Q: The target is a DUF192 domain-containing protein from Methylophilus, and the binder is a nanobody. Every structure and every verdict on binding here is computed, with nothing measured in a laboratory. Residues are numbered sequentially along each chain.
Target sequence: MKVMILHSQRTIVSTLNVAEGYFSRLRGLMFRKALNSGEGLLIKPCKQIHTHFMRFPIDAIFMDHKNVVIHIEHGLRPWKITPFYKQALSVLEVNQGCAVDINLGDTLEIVK
Starting nanobody: EVQLVESGGGLVQAGGSLRLSCVASGIDFSTADLAWYRQPPGNERDWVATIIPWVSGYADSVKGRFTVSRDNAKNTLYLQMNSLEPEDTATYYCWDLKRFIWGQGTLVTVSS

Backbone model:
């Protein structure tokens, strides 16, 4: 699965993993050494994340139920807690810098 | 309902020690993921220490002085604070990583 910016058709994730189970959502990217190039993790449902026991910074993209971007944490470092985003349904976690061309209000598309 | 209640704060002279307690209810404490945060007067909450069943982590500013531990029989998280400095003055909060639940806090004041 891939993630694309709808209006530009730019691919931002070429290898998407989805965490929907209770334990997979809790674990997230904890203890991993890195995300591979083009890799992303979608956590769903999710309105808030933390980065405890993470080993690298990320960009965290918060989206509503229509996959519209409502907030981006750029370069979120380990050992942090984000604000709670009431309108968020999911969070896309990518390598730091991968969200640089994404704007609030953009729609992200998940495609095969 | 999950509740976290901190206690053990107070006034202490620099170089002194305190032990904070956080009593948890409504969770399976033996598998809990818990953290200590602190909020200095007029500042944001800062991470202090985190414990999960098989590992703990510490902020650089407290490493070697503070120790996080748990007593599963008492459903209690501890923070042993040694060699206290005036910069350790803050309200200390217990936090549940899985549920994003805060306690009400306990005030620690370190005088010179």
């Amino acid at each position: 699965m891939k993630v694309m910016i709808l209006h530009s058709q730019r691919t931002i994730v070429s290898t998407l993993n989805v965490a929907e189970g209770y334990f997979s959502r809790l674990r997230g990217l904890m203890f991993r050494k890195a995300l591979n190039s083009g890799e992303g993790l979608l956590i769903k449902p999710c309105k808030q994340i933390h980065t405890h026991f993470m080993r690298f910074p990320i960009d965290a993209i918060f989206m509503d139920h229509k996959n519209v971007v409502i907030h981006i944490e750029h370069g979120l470092r380990p050992w942090k807690i984000t604000p709670f985003y009431k309108q968020a349904l999911s969070v896309l976690e990518v390598n730091q810098g991968c969200a640089v061309d994404i704007n609030l209000g953009d729609t992200l598309e998940i495609v095969k | 309902e999950v509740q976290l209640v901190e206690s053990g704060g107070g006034l202490v002279q620099a170089g002194g020690s305190l032990r904070l307690s956080c009593v948890a209810s409504g969770i399976d404490f033996s598998t809990a993921d818990l953290a200590w945060y602190r909020q200095p007067p007029g500042n944001e909450r800062d991470w202090v220490a985190t414990i999960i069943p098989w590992v703990s982590g510490y902020a650089d500013s407290v490493k070697g002085r503070f120790t996080v531990s748990r007593d599963n029989a008492k459903n209690t998280l501890y923070l042993q604070m040694n060699s206290l400095e005036p910069e350790d003055t803050a309200t200390y909060y217990c936090w549940d990583l899985k549920r994003f639940i805060w306690g009400q806090g306990t005030l620690v004041t370190v005088s010179s």
The first mutant carries T50A, in CDR2. What does T50 do beforehand, and how does alanine fare?

A: In the starting model, the binder's T50 hydrogen-bonds to the target's H52 and also lies against H52 and F53. The substitution T50A keeps a small side chain but removes the hydroxyl. It is predicted to be strongly damaging, so the starting design remains the incumbent. The mutant's interface isn't modelled with confidence, so the new contacts of A50 can't be read. A likely reason is that alanine's side chain has no polar group to replace the hydrogen bond to H52.

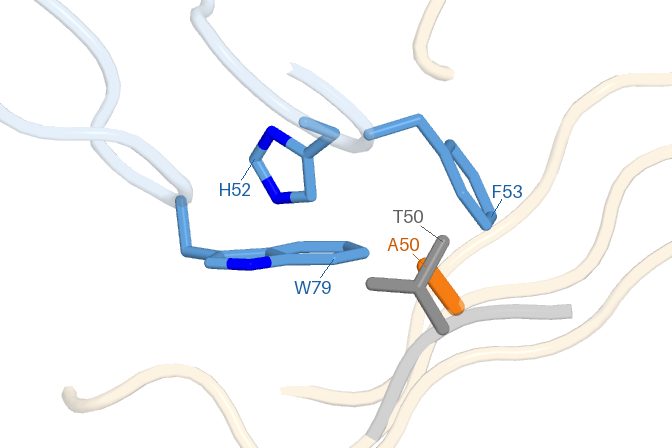
Close-up of T50A, with the old side chain in gray, the new one in orange and the target's H52, F53 and W79 in blue. In every panel, a dashed line is a polar contact in that particular model; only those that persist from model to model count as bonds in the text.

Q: Next is F100M, in CDR3. F100 sits against four target residues: Q48, I49, H50 and I81. Methionine is also hydrophobic, so can it stand in?

A: Not according to the prediction. Computed binding goes down by a wide margin, and the starting design stays in place. The model gives no trustworthy placement for M100, so it is unclear which of the four contacts survive. Methionine is greasy but flexible, and it lacks phenylalanine's flat aromatic ring. The loss of that ring is probably what hurts.

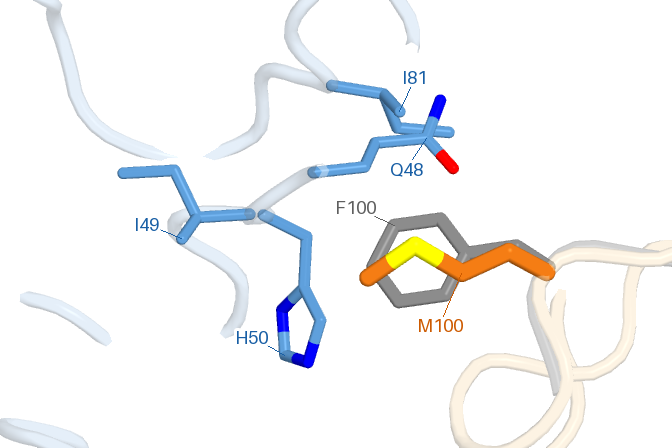
Close-up of F100M, with the target's Q48, I49, H50 and I81.

Q: What about S30A, in CDR1? Does S30 touch the target at all?

A: It has no steady contact with the target, and neither does A30 after the substitution. The mutant is predicted to be tolerated, ranking level with the incumbent, which isn't replaced. That fits a side chain that points at nothing on the target: swapping a small polar group for a small nonpolar one leaves the modelled interface without a reason to change.

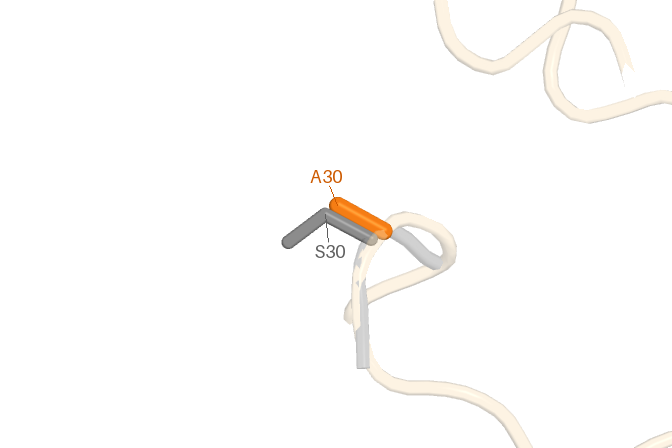
Close-up of S30A, where no target residue is close enough to be drawn.

Q: Now I52Q, in CDR2. I52 rests on the target's F31 and F53. What happens when a polar side chain takes its place?

A: The mutant comes out far behind in the prediction, and the incumbent is unchanged. Q52 has no reliable modelled position, so its contacts are unknown. The likely trouble is polarity: glutamine carries an amide that prefers water or a hydrogen-bonding partner, and two phenylalanine rings offer it a poor setting.

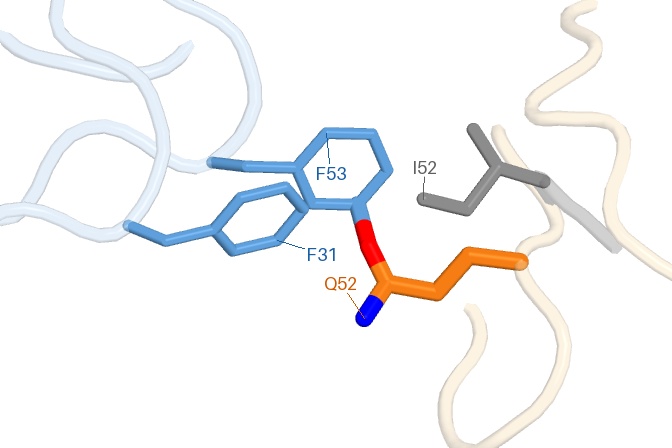
Close-up of I52Q, with the target's F31 and F53.

Q: V55T is also in CDR2, and V55 touches the same two phenylalanines, F31 and F53. Does adding a hydroxyl here have the same effect?

A: No. This substitution is predicted to be advantageous, a plain gain, and the mutant becomes the incumbent, so T55 is carried forward. T55 still lies against both F31 and F53. Threonine is close to valine in size and shape, which may explain why the contacts survive. They don't show where the improvement comes from, and the model names no new hydrogen bond to the target.

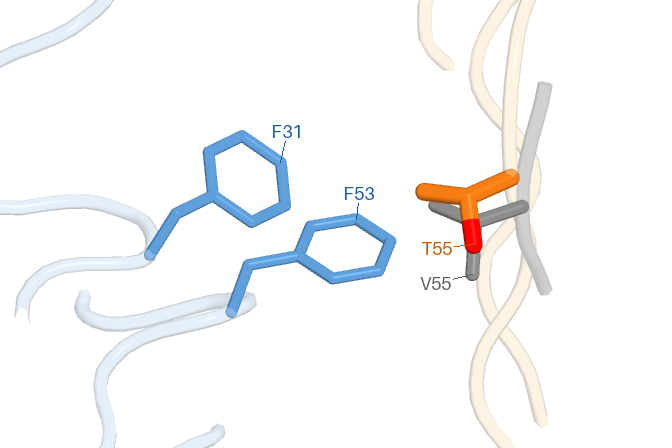
Close-up of V55T, with the target's F31 and F53.

Q: With T55 in place, position 30 is changed again, this time by S30V. Does a larger, greasier side chain find something to hold?

A: S30 has no steady target contact in the incumbent, and V30 doesn't gain one. Computed binding is essentially unchanged, so the incumbent keeps S30. Together with S30A, this suggests that position 30 lies outside the working interface: neither a smaller nor a bulkier nonpolar side chain makes a difference there.

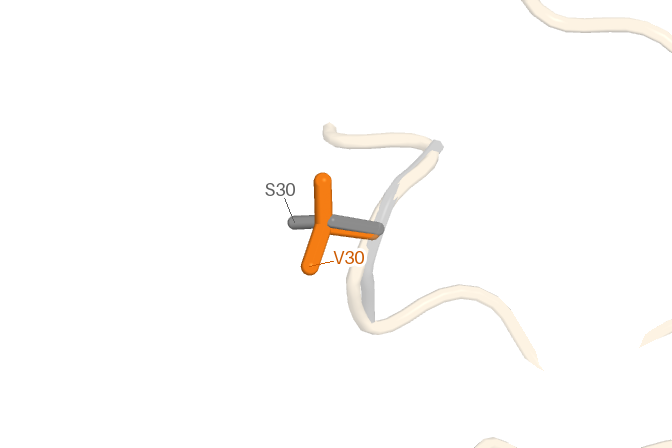
Close-up of S30V, where no target residue is close enough to be drawn.

Q: G57I comes next, in CDR2. Glycine has no side chain, so what is G57 doing, and is there room for isoleucine?

A: G57 only grazes the target's F53 and W79. Replacing it with isoleucine is predicted to be severely damaging, and the incumbent stands. The pose of I57 is too uncertain to say what it touches. The size of the jump is the probable cause, since a bulky, branched side chain now has to fit where there was almost nothing.

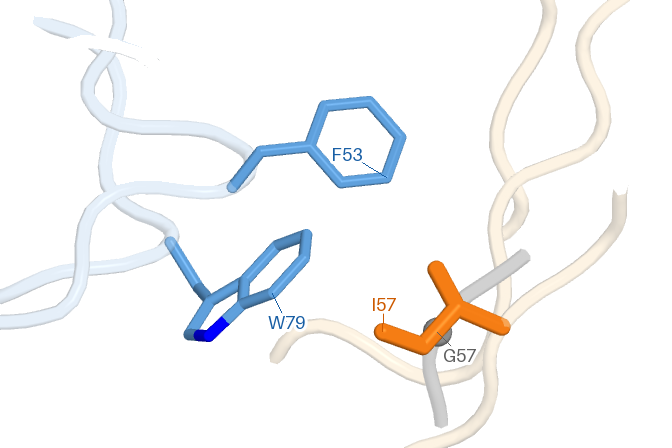
Close-up of G57I, with the target's F53 and W79.

Q: The same glycine is then changed by G57A, a far smaller step. Same starting contacts, same question: how does it rank?

A: It comes out ahead in the prediction, by a plain margin, and the mutant becomes the incumbent with T55 and A57 together. A57 now rests on the target's W79, where glycine made only slight contact. Elsewhere, T55 loses its contact with F31, so the gain isn't free of cost. A single methyl group is probably small enough to fit and still offers W79 a nonpolar surface.

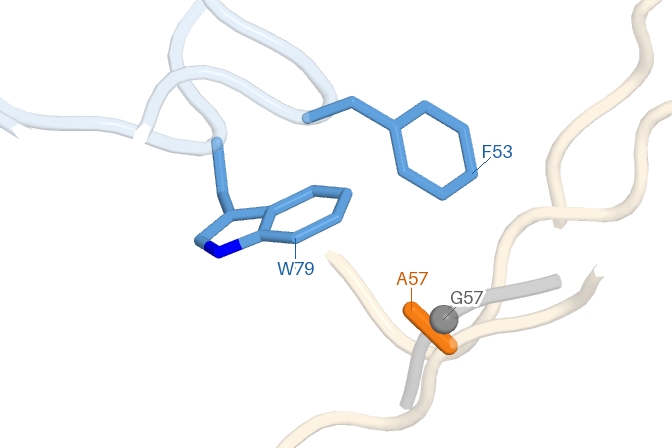
Close-up of G57A, with the target's F53 and W79.

Q: K98D moves to CDR3 and reverses a charge. What does K98 touch?

A: K98 lies against the target's L26. Putting aspartate there is predicted to be strongly damaging, and the incumbent holds. D98 still touches L26 in the model, so the contact list doesn't account for the size of the drop. Aspartate is shorter than lysine and negative instead of positive. Either difference could matter, but this mutant can't separate them.

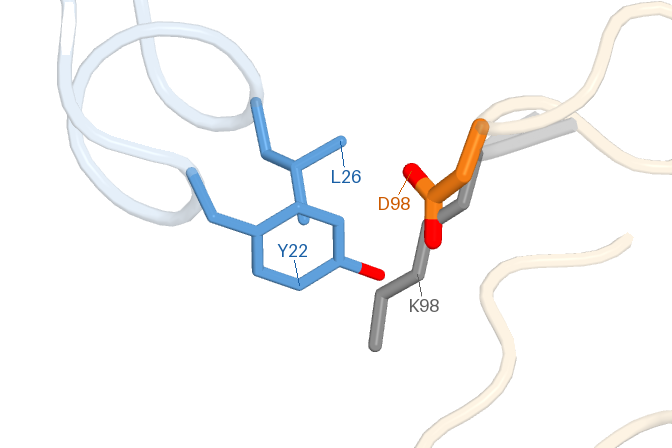
Close-up of K98D, with the target's Y22 and L26.

Q: Position 50 returns with T50W. T50 still hydrogen-bonds to H52 and lies against H52 and F53. Could a large aromatic ring do better among those neighbors?

A: The prediction says no, and by a large margin. The incumbent keeps T50. There is no dependable pose for W50, so its contacts remain unknown. Like alanine, tryptophan lacks threonine's hydroxyl, and it is also much bulkier. With both a smaller and a larger replacement failing, the likeliest shared cause is the loss of that hydroxyl, though crowding may add to the problem here.

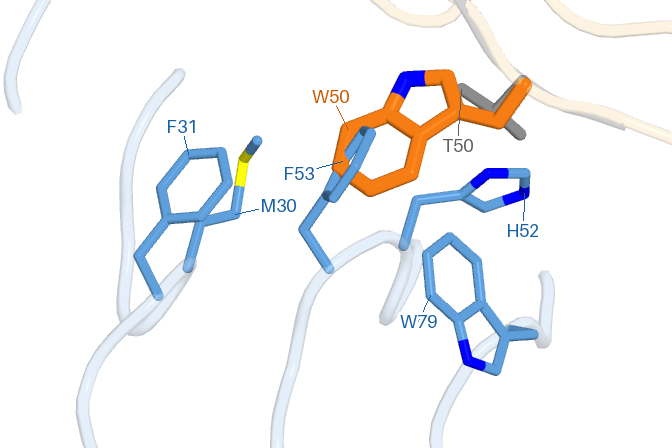
Close-up of T50W, with the mutant laid onto the earlier design's pose and the target's M30, F31, H52, F53 and W79 shown.

Q: L97I, in CDR3, is a gentler-looking change. L97 sits against H50 and H52, and isoleucine has the same number of atoms. Is it neutral?

A: Far from it: computed binding goes down sharply, and the incumbent is kept. I97 still meets both H50 and H52, but in CDR2 the binder's I52 loses its contact with F31. The two side chains differ only in where they branch, so a difference in shape may disturb the fit. The one lost contact is a thin explanation for so large a drop.

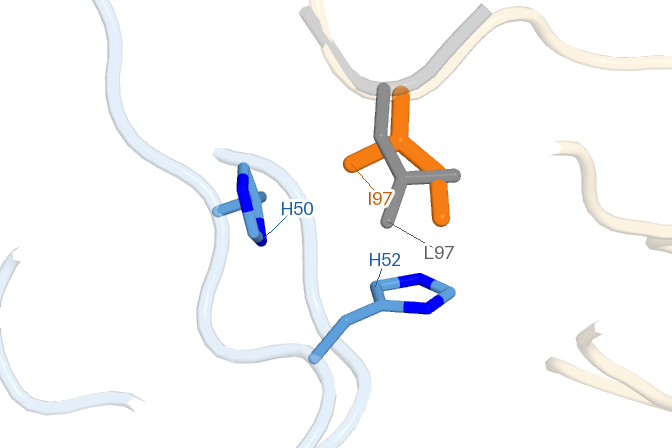
Close-up of L97I, with the target's H50 and H52.

Q: I52H revisits position 52, where I52 touches F31 and F53. Histidine is polar, but it has an aromatic ring. Does the ring rescue it?

A: Not enough. The mutant comes out behind in the prediction, a plain loss, and I52 stays in the incumbent. H52 of the binder (not to be confused with the target's H52) still lies against F31 and F53, while the binder's W54 loses its contact with F31. As with glutamine, the likely difficulty is a polar group placed among phenylalanines.

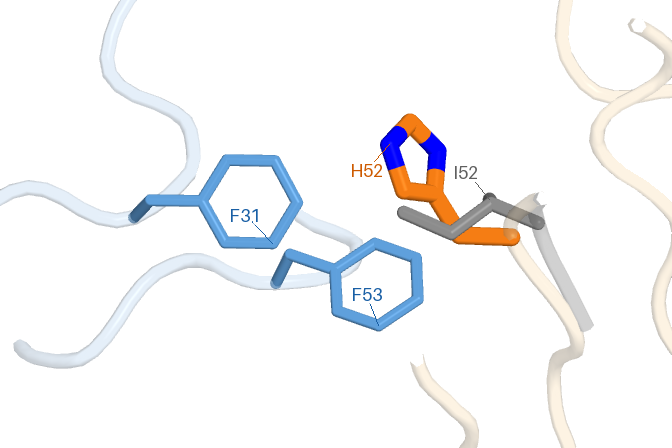
Close-up of I52H, with the target's F31 and F53.

Q: F100M is tried again, now with T55 and A57 in the background. F100 has the same four contacts, Q48, I49, H50 and I81. Does the new setting help methionine?

A: It doesn't. The substitution is again predicted to be strongly damaging, and the incumbent retains F100. This time the pose can be read: M100 keeps Q48 and I49 but loses H50 and I81. That agrees with the earlier inference that a flexible chain is a poor substitute for a broad aromatic ring.

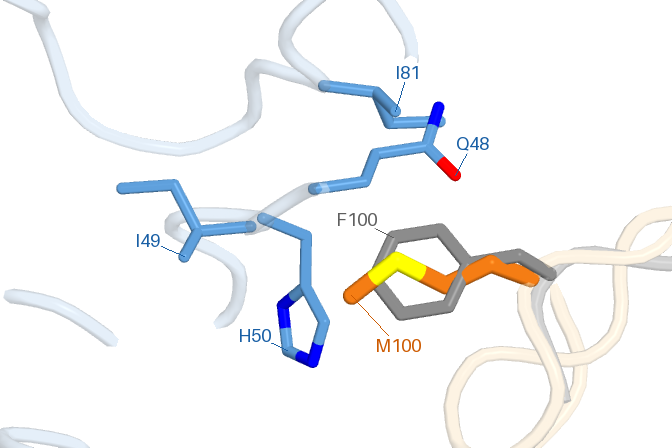
Close-up of F100M in the design carrying T55 and A57, with the target's Q48, I49, H50 and I81.

Q: L97Y puts an aromatic ring at position 97, against the target's H50 and H52. Would two histidines welcome it?

A: Apparently not. The mutant falls far behind in the prediction, and the incumbent remains. Y97 can't be placed with confidence, so its contacts can't be judged. Tyrosine is considerably larger than leucine, and it may simply not fit. Since isoleucine also fails, the position seems particular about shape as well as bulk.

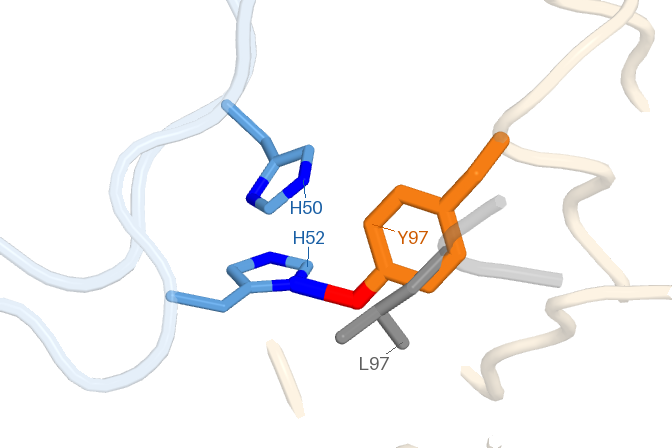
Close-up of L97Y, with the target's H50 and H52.

Q: D33E, in CDR1, keeps the negative charge and lengthens the side chain slightly. D33 has no steady contact with the target. Does the extra length count for anything?

A: It does. The substitution is predicted to be advantageous, a plain gain, and the mutant becomes the incumbent, now carrying E33, T55 and A57. E33 forms a salt bridge with the target's R27, a contact that D33 doesn't make. The probable reason is reach: the charge is the same, but the longer side chain brings it to a positive partner.

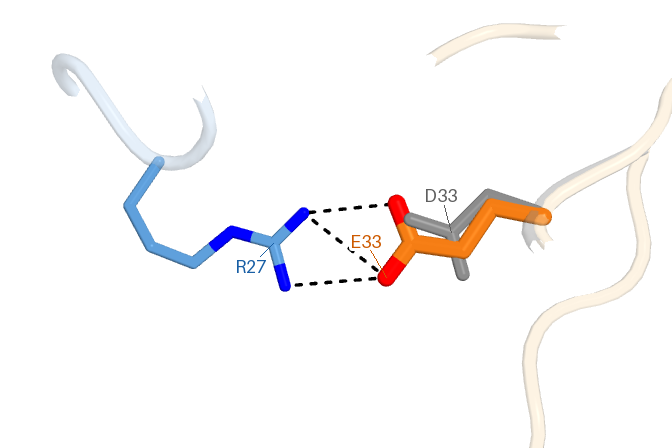
Close-up of D33E, with the target's R27.

Q: F100M is then placed in this design as well. F100 still touches Q48, I49, H50 and I81. Is methionine acceptable with the salt bridge present?

A: Computed binding again drops a long way, and F100 is kept. M100 holds on to Q48, I49 and H50 but misses I81. In both readable models of this substitution, I81 is among the contacts lost, which again favors the aromatic ring over a thin, flexible chain.

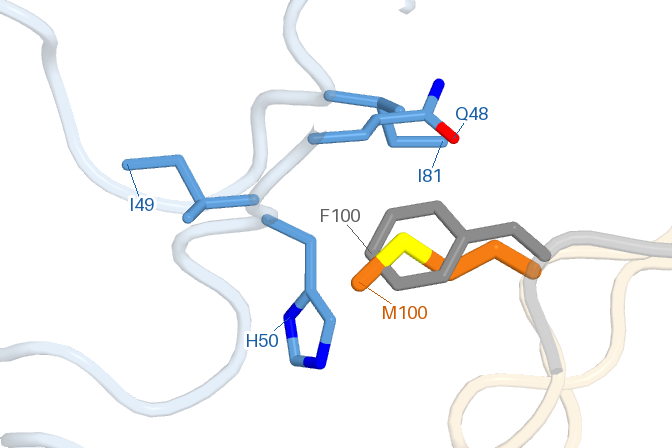
Close-up of F100M in the design carrying E33, T55 and A57, with the target's Q48, I49, H50 and I81.

Q: Which design stands at the end, and how does it compare with the starting one?

A: The best design carries three substitutions, D33E, V55T and G57A, and its predicted binding ranks far better than that of the starting nanobody. Its interface is modelled with confidence.
Final nanobody: EVQLVESGGGLVQAGGSLRLSCVASGIDFSTAELAWYRQPPGNERDWVATIIPWTSAYADSVKGRFTVSRDNAKNTLYLQMNSLEPEDTATYYCWDLKRFIWGQGTLVTVSS

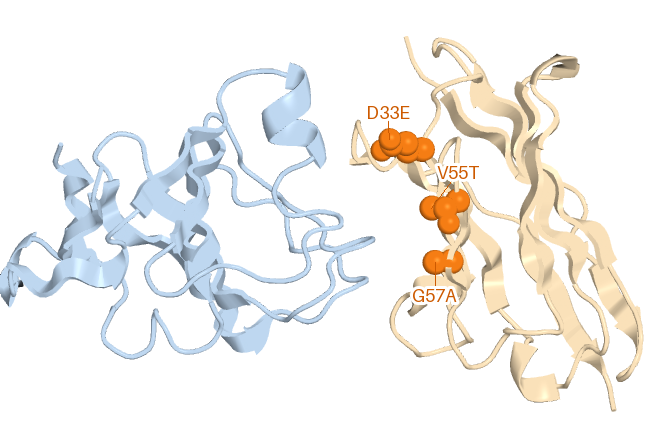
The whole final complex, with the target in pale blue, the binder in pale orange and the side chains that differ from the start as orange spheres.

Q: So what does this target want from a binder?

A: The predictions favor a mostly hydrophobic surface with a few well-placed polar groups. At position 100, keep phenylalanine against Q48, I49, H50 and I81; methionine fails in three backgrounds. At 52, keep a nonpolar side chain such as isoleucine against F31 and F53, and avoid glutamine and histidine. At 97, keep leucine against H50 and H52, since both isoleucine and tyrosine lose heavily.

Position 50 favors threonine, with its hydrogen bond to H52; neither alanine nor tryptophan replaces it. Position 57 favors something very small: alanine gains contact with W79, while isoleucine is heavily penalized. At 55, threonine is preferred to valine, for reasons the contacts leave open. At 33, a glutamate long enough to reach R27 is favored over aspartate. At 98, avoid aspartate, although only that one replacement was tried.

Position 30 seems free to vary among small or nonpolar residues. The binder's Y37, W47, W54, W95 and W102 also touch the target in the final model, but none was changed, so how much each matters remains untested even in prediction.